# Exploring a minibinder against a DnaB-like helicase domain

The target is a DNA helicase DnaB-like N-terminal domain-containing protein from a Gammaproteobacteria bacterium: MPNSNVEAEQAVLGSLLLSREKYPEVDAVLSSSDFESEVHKEIYECIKSIADKGKPIDHITVSKQLDRNNALQRVGGLDYLKELQEIPVSALAADSYANLVKDQSLTEILEEFYSN

The starting design is a 68-residue minibinder: LSETQKEILAINRETMETLIEIWAILYEIAAIHKEAGKKEDEIAANKLIKEVKNLMREAVKLKKEVEQ

The target site has a hydrophobic side, where a helix displays Leu106, Ile109, Leu110, Phe113 and Tyr114, and a more polar side around Asp27, Ser33, Asp34 and Lys102. Binder helix 1 lies against the hydrophobic side, while helix 2 spans both.

All structures and outcomes here come from computation, not measurement. Each mutant is compared with the reference, the best design so far.

## 1. Methionine 16 to glutamate

Met16, on binder helix 1, rests against target Phe113 and Tyr114. The glutamate mutant is predicted to lose much of its affinity. No reliable pose emerges, but a charge is probably costly to bury beside aromatic rings.

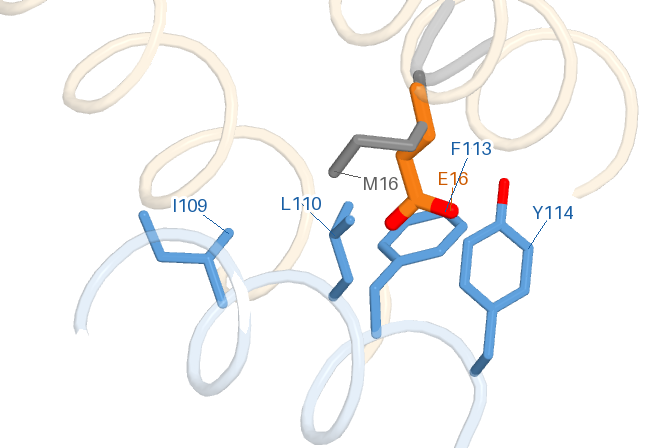
Methionine 16 (gray) to glutamate (orange), laid onto the reference pose, with target Ile109, Leu110, Phe113 and Tyr114 in blue. In every panel, a dashed line is a polar contact in that particular model; the discussion ignores those that don't recur across predictions.

## 2. Arginine 13 to phenylalanine

Arg13, on binder helix 1, touches target Tyr114. This swap yields a binder computed to be about equivalent to the reference, which stays. The new ring reaches both Phe113 and Tyr114 of the target, so extra aromatic contact here apparently adds little.

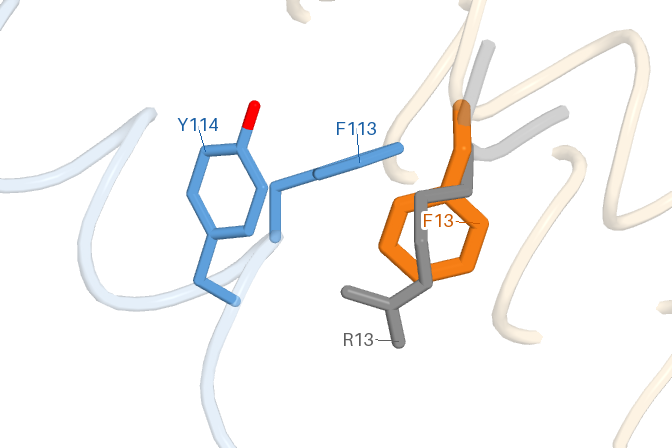
Arginine 13 to phenylalanine, with target Phe113 and Tyr114.

## 3. Tyrosine 27 to phenylalanine, asparagine 46 to aspartate

Binder Tyr27 (helix 1) grazes target Lys102 and Asp103, and binder Asn46 (helix 2) grazes target Ala28, Val29 and Lys102. According to the prediction, this mutant binds worse than the reference. Phe27 has no lasting partner, while Asp46 meets target Val29. Either the lost hydroxyl or a charge beside a nonpolar side chain could be responsible.

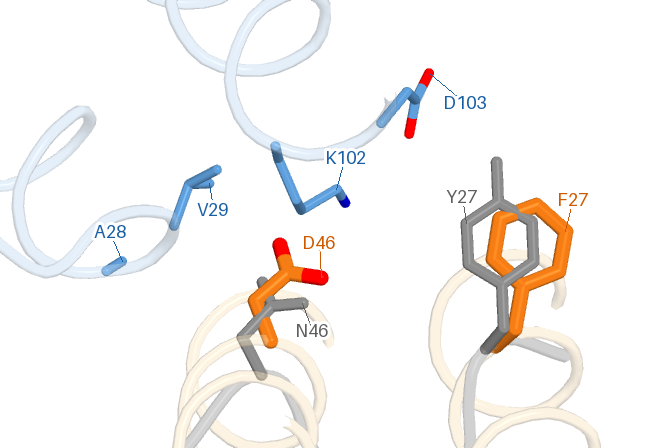
Tyrosine 27 to phenylalanine and asparagine 46 to aspartate, with target Ala28, Val29, Lys102 and Asp103.

## 4. Arginine 57 to lysine

Arg57, on binder helix 2, engages the target through hydrogen bonds to Ser33, a salt bridge to Asp34 and contact with Ile109. Predicted affinity after the swap stands below that of the reference, and the pose is uncertain. Lysine keeps the charge, which suggests that arginine's branched, hydrogen-bonding tip matters too.

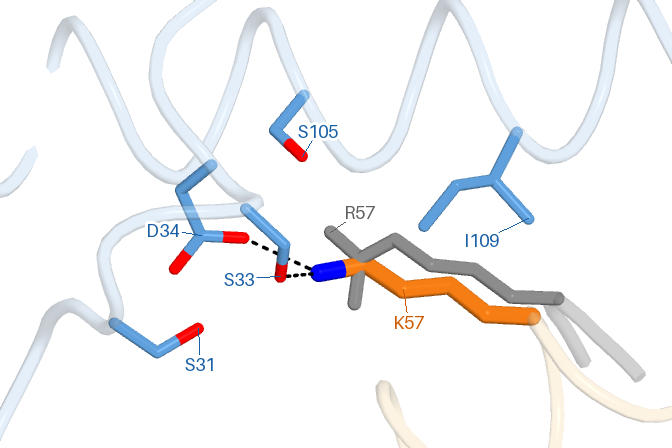
Arginine 57 to lysine, with target Ser33, Asp34, Ser105 and Ile109.

## 5. Arginine 57 to isoleucine

The same binder arginine, which links target Ser33, Asp34 and Ile109, now becomes hydrophobic. The mutant's modelled affinity is lower than the reference's, with no dependable pose. Isoleucine, like lysine, presumably cannot reproduce arginine's polar network.

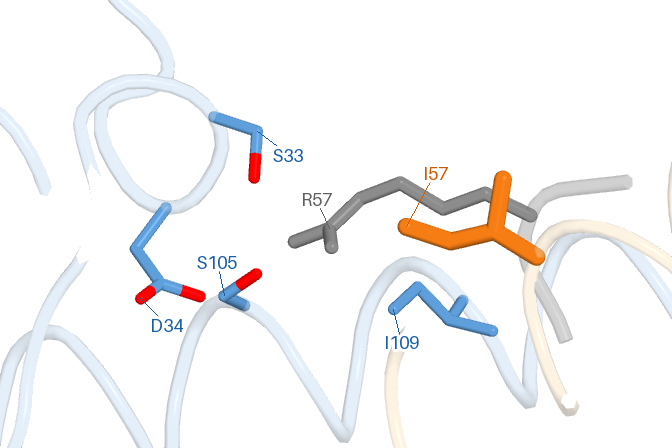
Arginine 57 to isoleucine, with target Ser33, Asp34, Ser105 and Ile109.

## 6. Methionine 56 to isoleucine, lysine 63 to valine

On binder helix 2, Met56 touches target Leu106, while Lys63 lies along target Phe113 and hydrogen-bonds to the backbone there and at Ser115. Given both swaps, the binder is expected to bind far worse. It cannot be placed reliably. These shorter, beta-branched residues may lack reach or weaken the helix, but their effects cannot be separated.

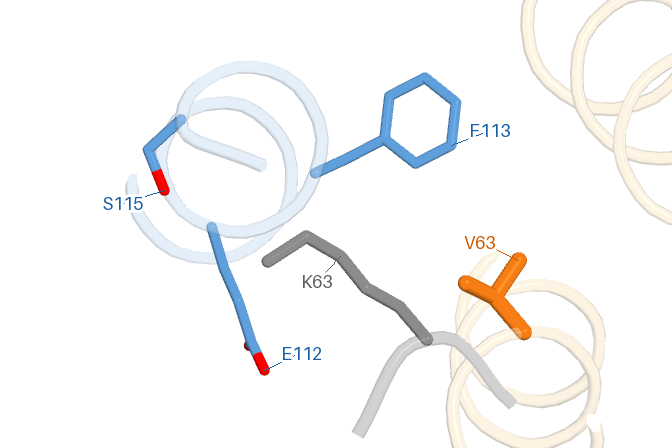
Lysine 63 to valine, with target Glu112, Phe113 and Ser115.

## 7. Isoleucine 20 to glutamine

Ile20, on binder helix 1, sits against target Leu110. The glutamine mutant is predicted to gain affinity and becomes the reference. Gln20 keeps that contact and adds a hydrogen bond to target Tyr114. The likely advantage is a side chain whose carbon stem suits leucine while its amide suits the tyrosine hydroxyl. Elsewhere, target Ser105 switches its hydrogen bond from binder Lys53 to Arg57.

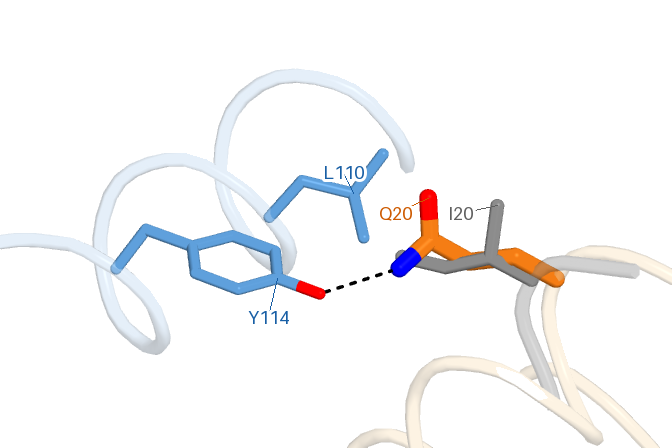
Isoleucine 20 to glutamine, with target Leu110 and Tyr114.

## 8. Asparagine 12 to leucine, lysine 63 to tyrosine

Binder Asn12 (helix 1) and Lys63 both touch target Phe113, and the lysine also bonds to the target backbone. Together, the swaps yield a far looser binder in the prediction, without a trustworthy pose. Losing those backbone bonds would fit mutant 6 as well, though neither mutant isolates Lys63.

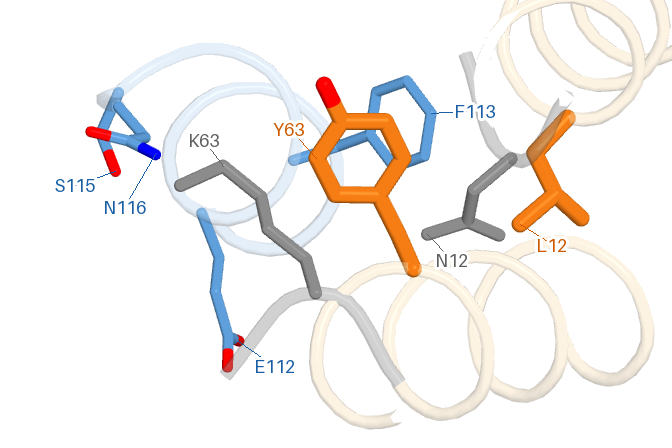
Asparagine 12 to leucine and lysine 63 to tyrosine, with target Glu112, Phe113, Ser115 and Asn116.

## 9. Asparagine 54 to glutamine

Asn54, on binder helix 2, only brushes target Ser33. According to the prediction, the mutant binds about as well as the reference, which is retained. Gln54 makes the same marginal contact, so the longer amide seems to change little.

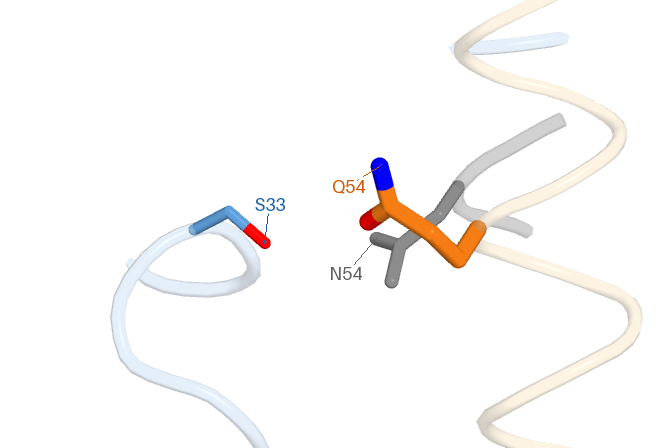
Asparagine 54 to glutamine, with target Ser33.

## 10. Lysine 53 to serine

Lys53, on binder helix 2, forms a salt bridge with target Asp34 and a hydrogen bond to the backbone of target Lys102. Computed affinity after the swap stands above that of the reference, and serine is carried forward.

Ser53 merely skims target Ile109, and binder Arg57 loses a hydrogen bond to target Ser33. However, binder Trp23 and Asn46 gain contact with target Lys102 and Val29, respectively, and binder Lys34 forms a salt bridge with target Asp95. Removing a long, positive side chain near the target's lysine may let the surfaces settle together, outweighing the lost bonds.

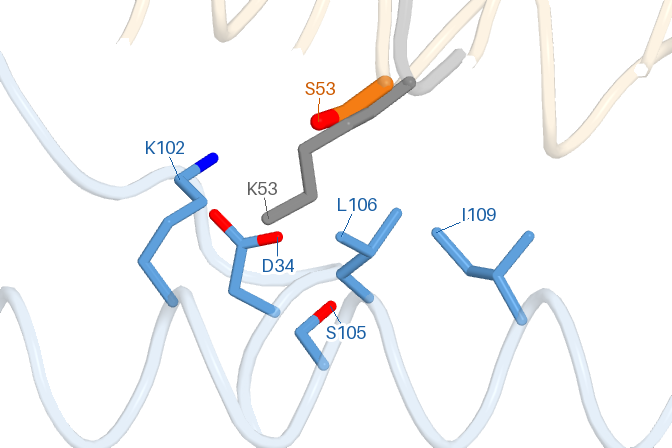
Lysine 53 to serine, with target Asp34, Lys102, Ser105, Leu106 and Ile109.

## 11. Methionine 56 to tyrosine

Binder Met56 now nestles against target Leu106 and Ile109. The tyrosine mutant's predicted affinity is far lower than the reference's, and no clear pose results. Flexible methionine probably fits a space that a rigid ring cannot, a reading also compatible with the branched isoleucine of mutant 6.

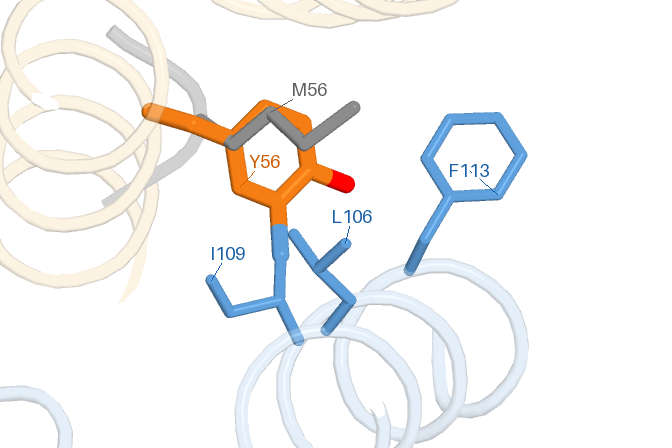
Methionine 56 to tyrosine, with target Leu106, Ile109 and Phe113.

## 12. Tryptophan 23 to valine, asparagine 54 to glutamine

Trp23, on binder helix 1, leans on target Lys102 and Leu106, while binder Asn54 now has no consistent partner. Given both swaps, the binder is expected to bind better, and both are kept.

Val23 and Gln54 only graze target Leu106 and Ser33, respectively, but binder Tyr27 now meets target Leu106, and binder Met56 reaches target Leu110. Removing the bulky ring may allow this closer fit. The neutral mutant 9 points to valine as the cause, although that comparison uses an earlier reference.

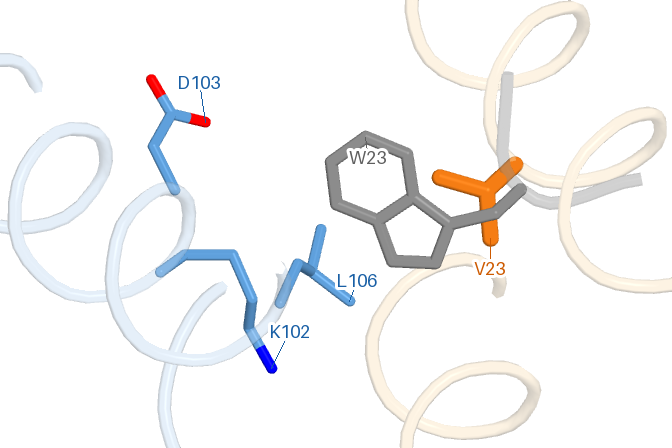
Tryptophan 23 to valine, with target Lys102, Asp103 and Leu106.

## 13. Methionine 16 to tyrosine, serine 53 to glutamate

Binder Met16 contacts target Phe113 and Tyr114, and binder Ser53 lightly touches target Lys102, Leu106 and Ile109. This mutant is predicted to lose a great deal of affinity, leaving its pose unresolved. Tyrosine may crowd the aromatic patch, or glutamate may be repelled by target Asp34.

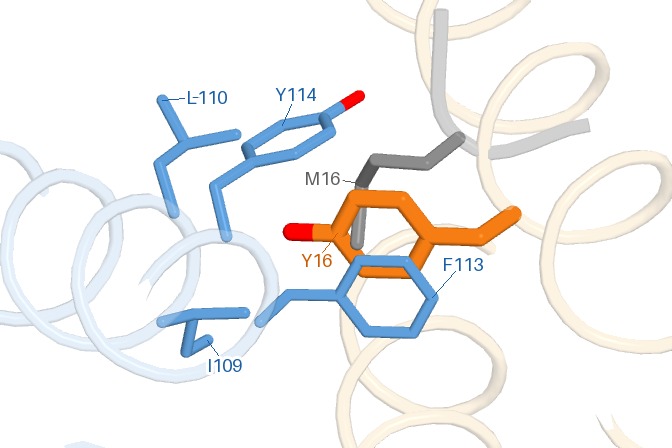
Methionine 16 to tyrosine, with target Ile109, Leu110, Phe113 and Tyr114.

## 14. Alanine 24 to serine, lysine 50 to asparagine

Binder Ala24 (helix 1) makes no stable target contact. Binder Lys50 (helix 2) touches target Leu30 and holds target Asp27 by a salt bridge and a backbone hydrogen bond. The swaps yield a binder predicted to be tighter, which becomes the reference.

Ser24 still lacks a steady partner. Asn50 rests on target Val29 and hydrogen-bonds to the target's Ser31, Lys102 and Leu30 backbone. Binder Ser53 and Gln54 also gain hydrogen bonds to target Lys102 and Ser33, respectively. This short-range network plausibly explains the gain, though neither swap is tested alone.

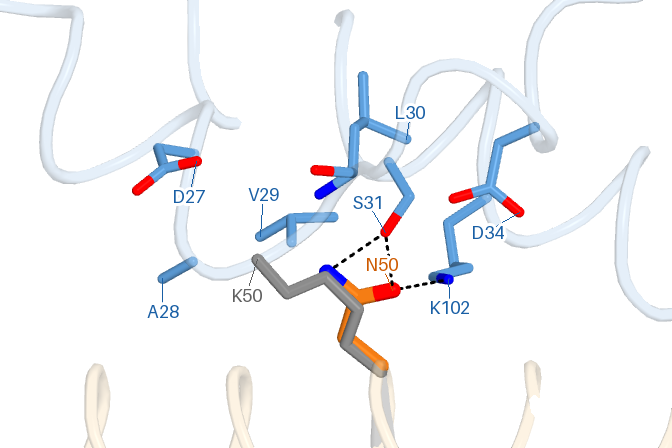
Lysine 50 to asparagine, with target Asp27, Val29, Leu30, Ser31 and Lys102.

## 15. Asparagine 46 to glutamate, valine 60 to tyrosine

On binder helix 2, Asn46 touches target Ala28 and Val29, and Val60 touches target Glu112 and Phe113. According to the prediction, this mutant binds worse than the reference. Glu46 retains only Val29, while Tyr60 keeps both partners. Binder Gln20 gains packing against target Tyr114, but binder Met56 loses target Ile109 and binder Lys64 loses its salt bridge to target Glu112. The larger ring may wedge the surfaces apart, or an acid at position 46 may be unfavorable, as mutant 3 also hints.

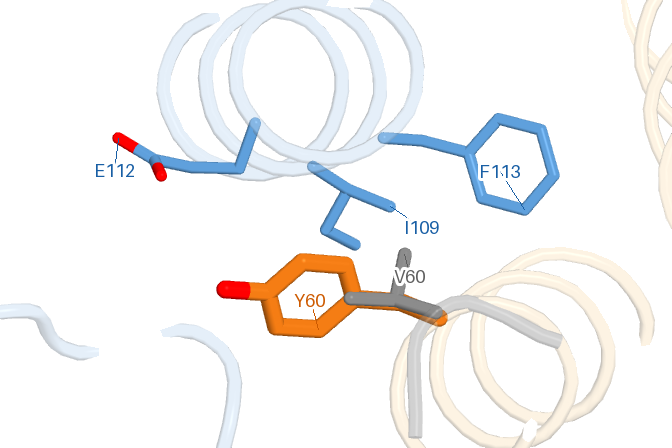
Valine 60 to tyrosine, with target Ile109, Glu112 and Phe113.

## 16. Asparagine 12 to aspartate, lysine 47 to arginine

Binder Asn12 touches target Phe113, and binder Lys47 (helix 2) touches target Ala28. Predicted affinity after these swaps stands roughly level with that of the reference, so neither is kept. Both contacts persist, probably because each replacement has a similar reach.

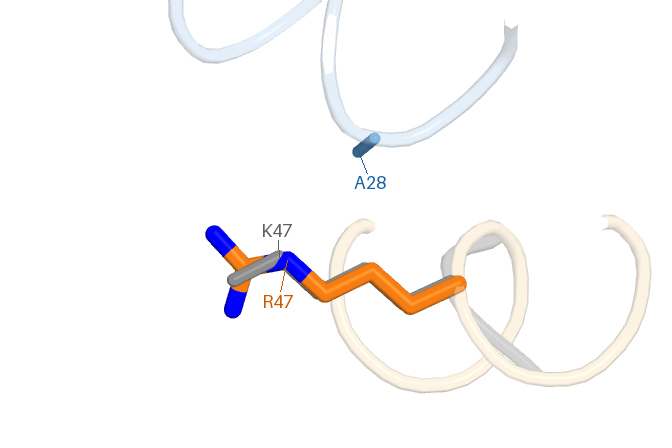
Lysine 47 to arginine, with target Ala28.

## What this target wants from a binder

The best design is mutant 14, with a confidently modelled interface and predicted binding far better than the start: LSETQKEILAINRETMETLQEIVSILYEIAAIHKEAGKKEDEIAANKLINEVSQLMREAVKLKKEVEQ

It carries isoleucine 20 to glutamine, tryptophan 23 to valine, alanine 24 to serine, lysine 50 to asparagine, lysine 53 to serine and asparagine 54 to glutamine.

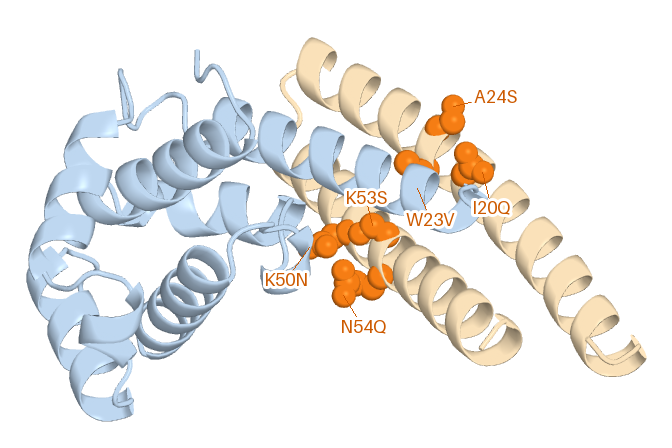
The final complex, with the target pale blue, the binder pale orange and side chains that differ from the start as orange spheres.

Against the target's hydrophobic helix, the predictions favor flexible methionines at binder positions 16 and 56, with glutamine at 20 to reach target Tyr114. Paired swaps suggest, less firmly, compact hydrophobic residues at binder positions 23 and 60, and lysine at 63 to bond with the target backbone.

On the polar side, they favor binder Arg57 facing target Ser33 and Asp34, a small serine at binder position 53, and probably asparagine at 50. Short, neutral hydrogen-bonding groups seem to suit these last two positions better than lysines that form salt bridges.

In the binder, the predictions argue against glutamate at 16, tyrosine at 56 and replacing Arg57, even with lysine. More tentatively, they disfavor acids at 46 or 53, large rings at 16 or 60, and removing Lys63.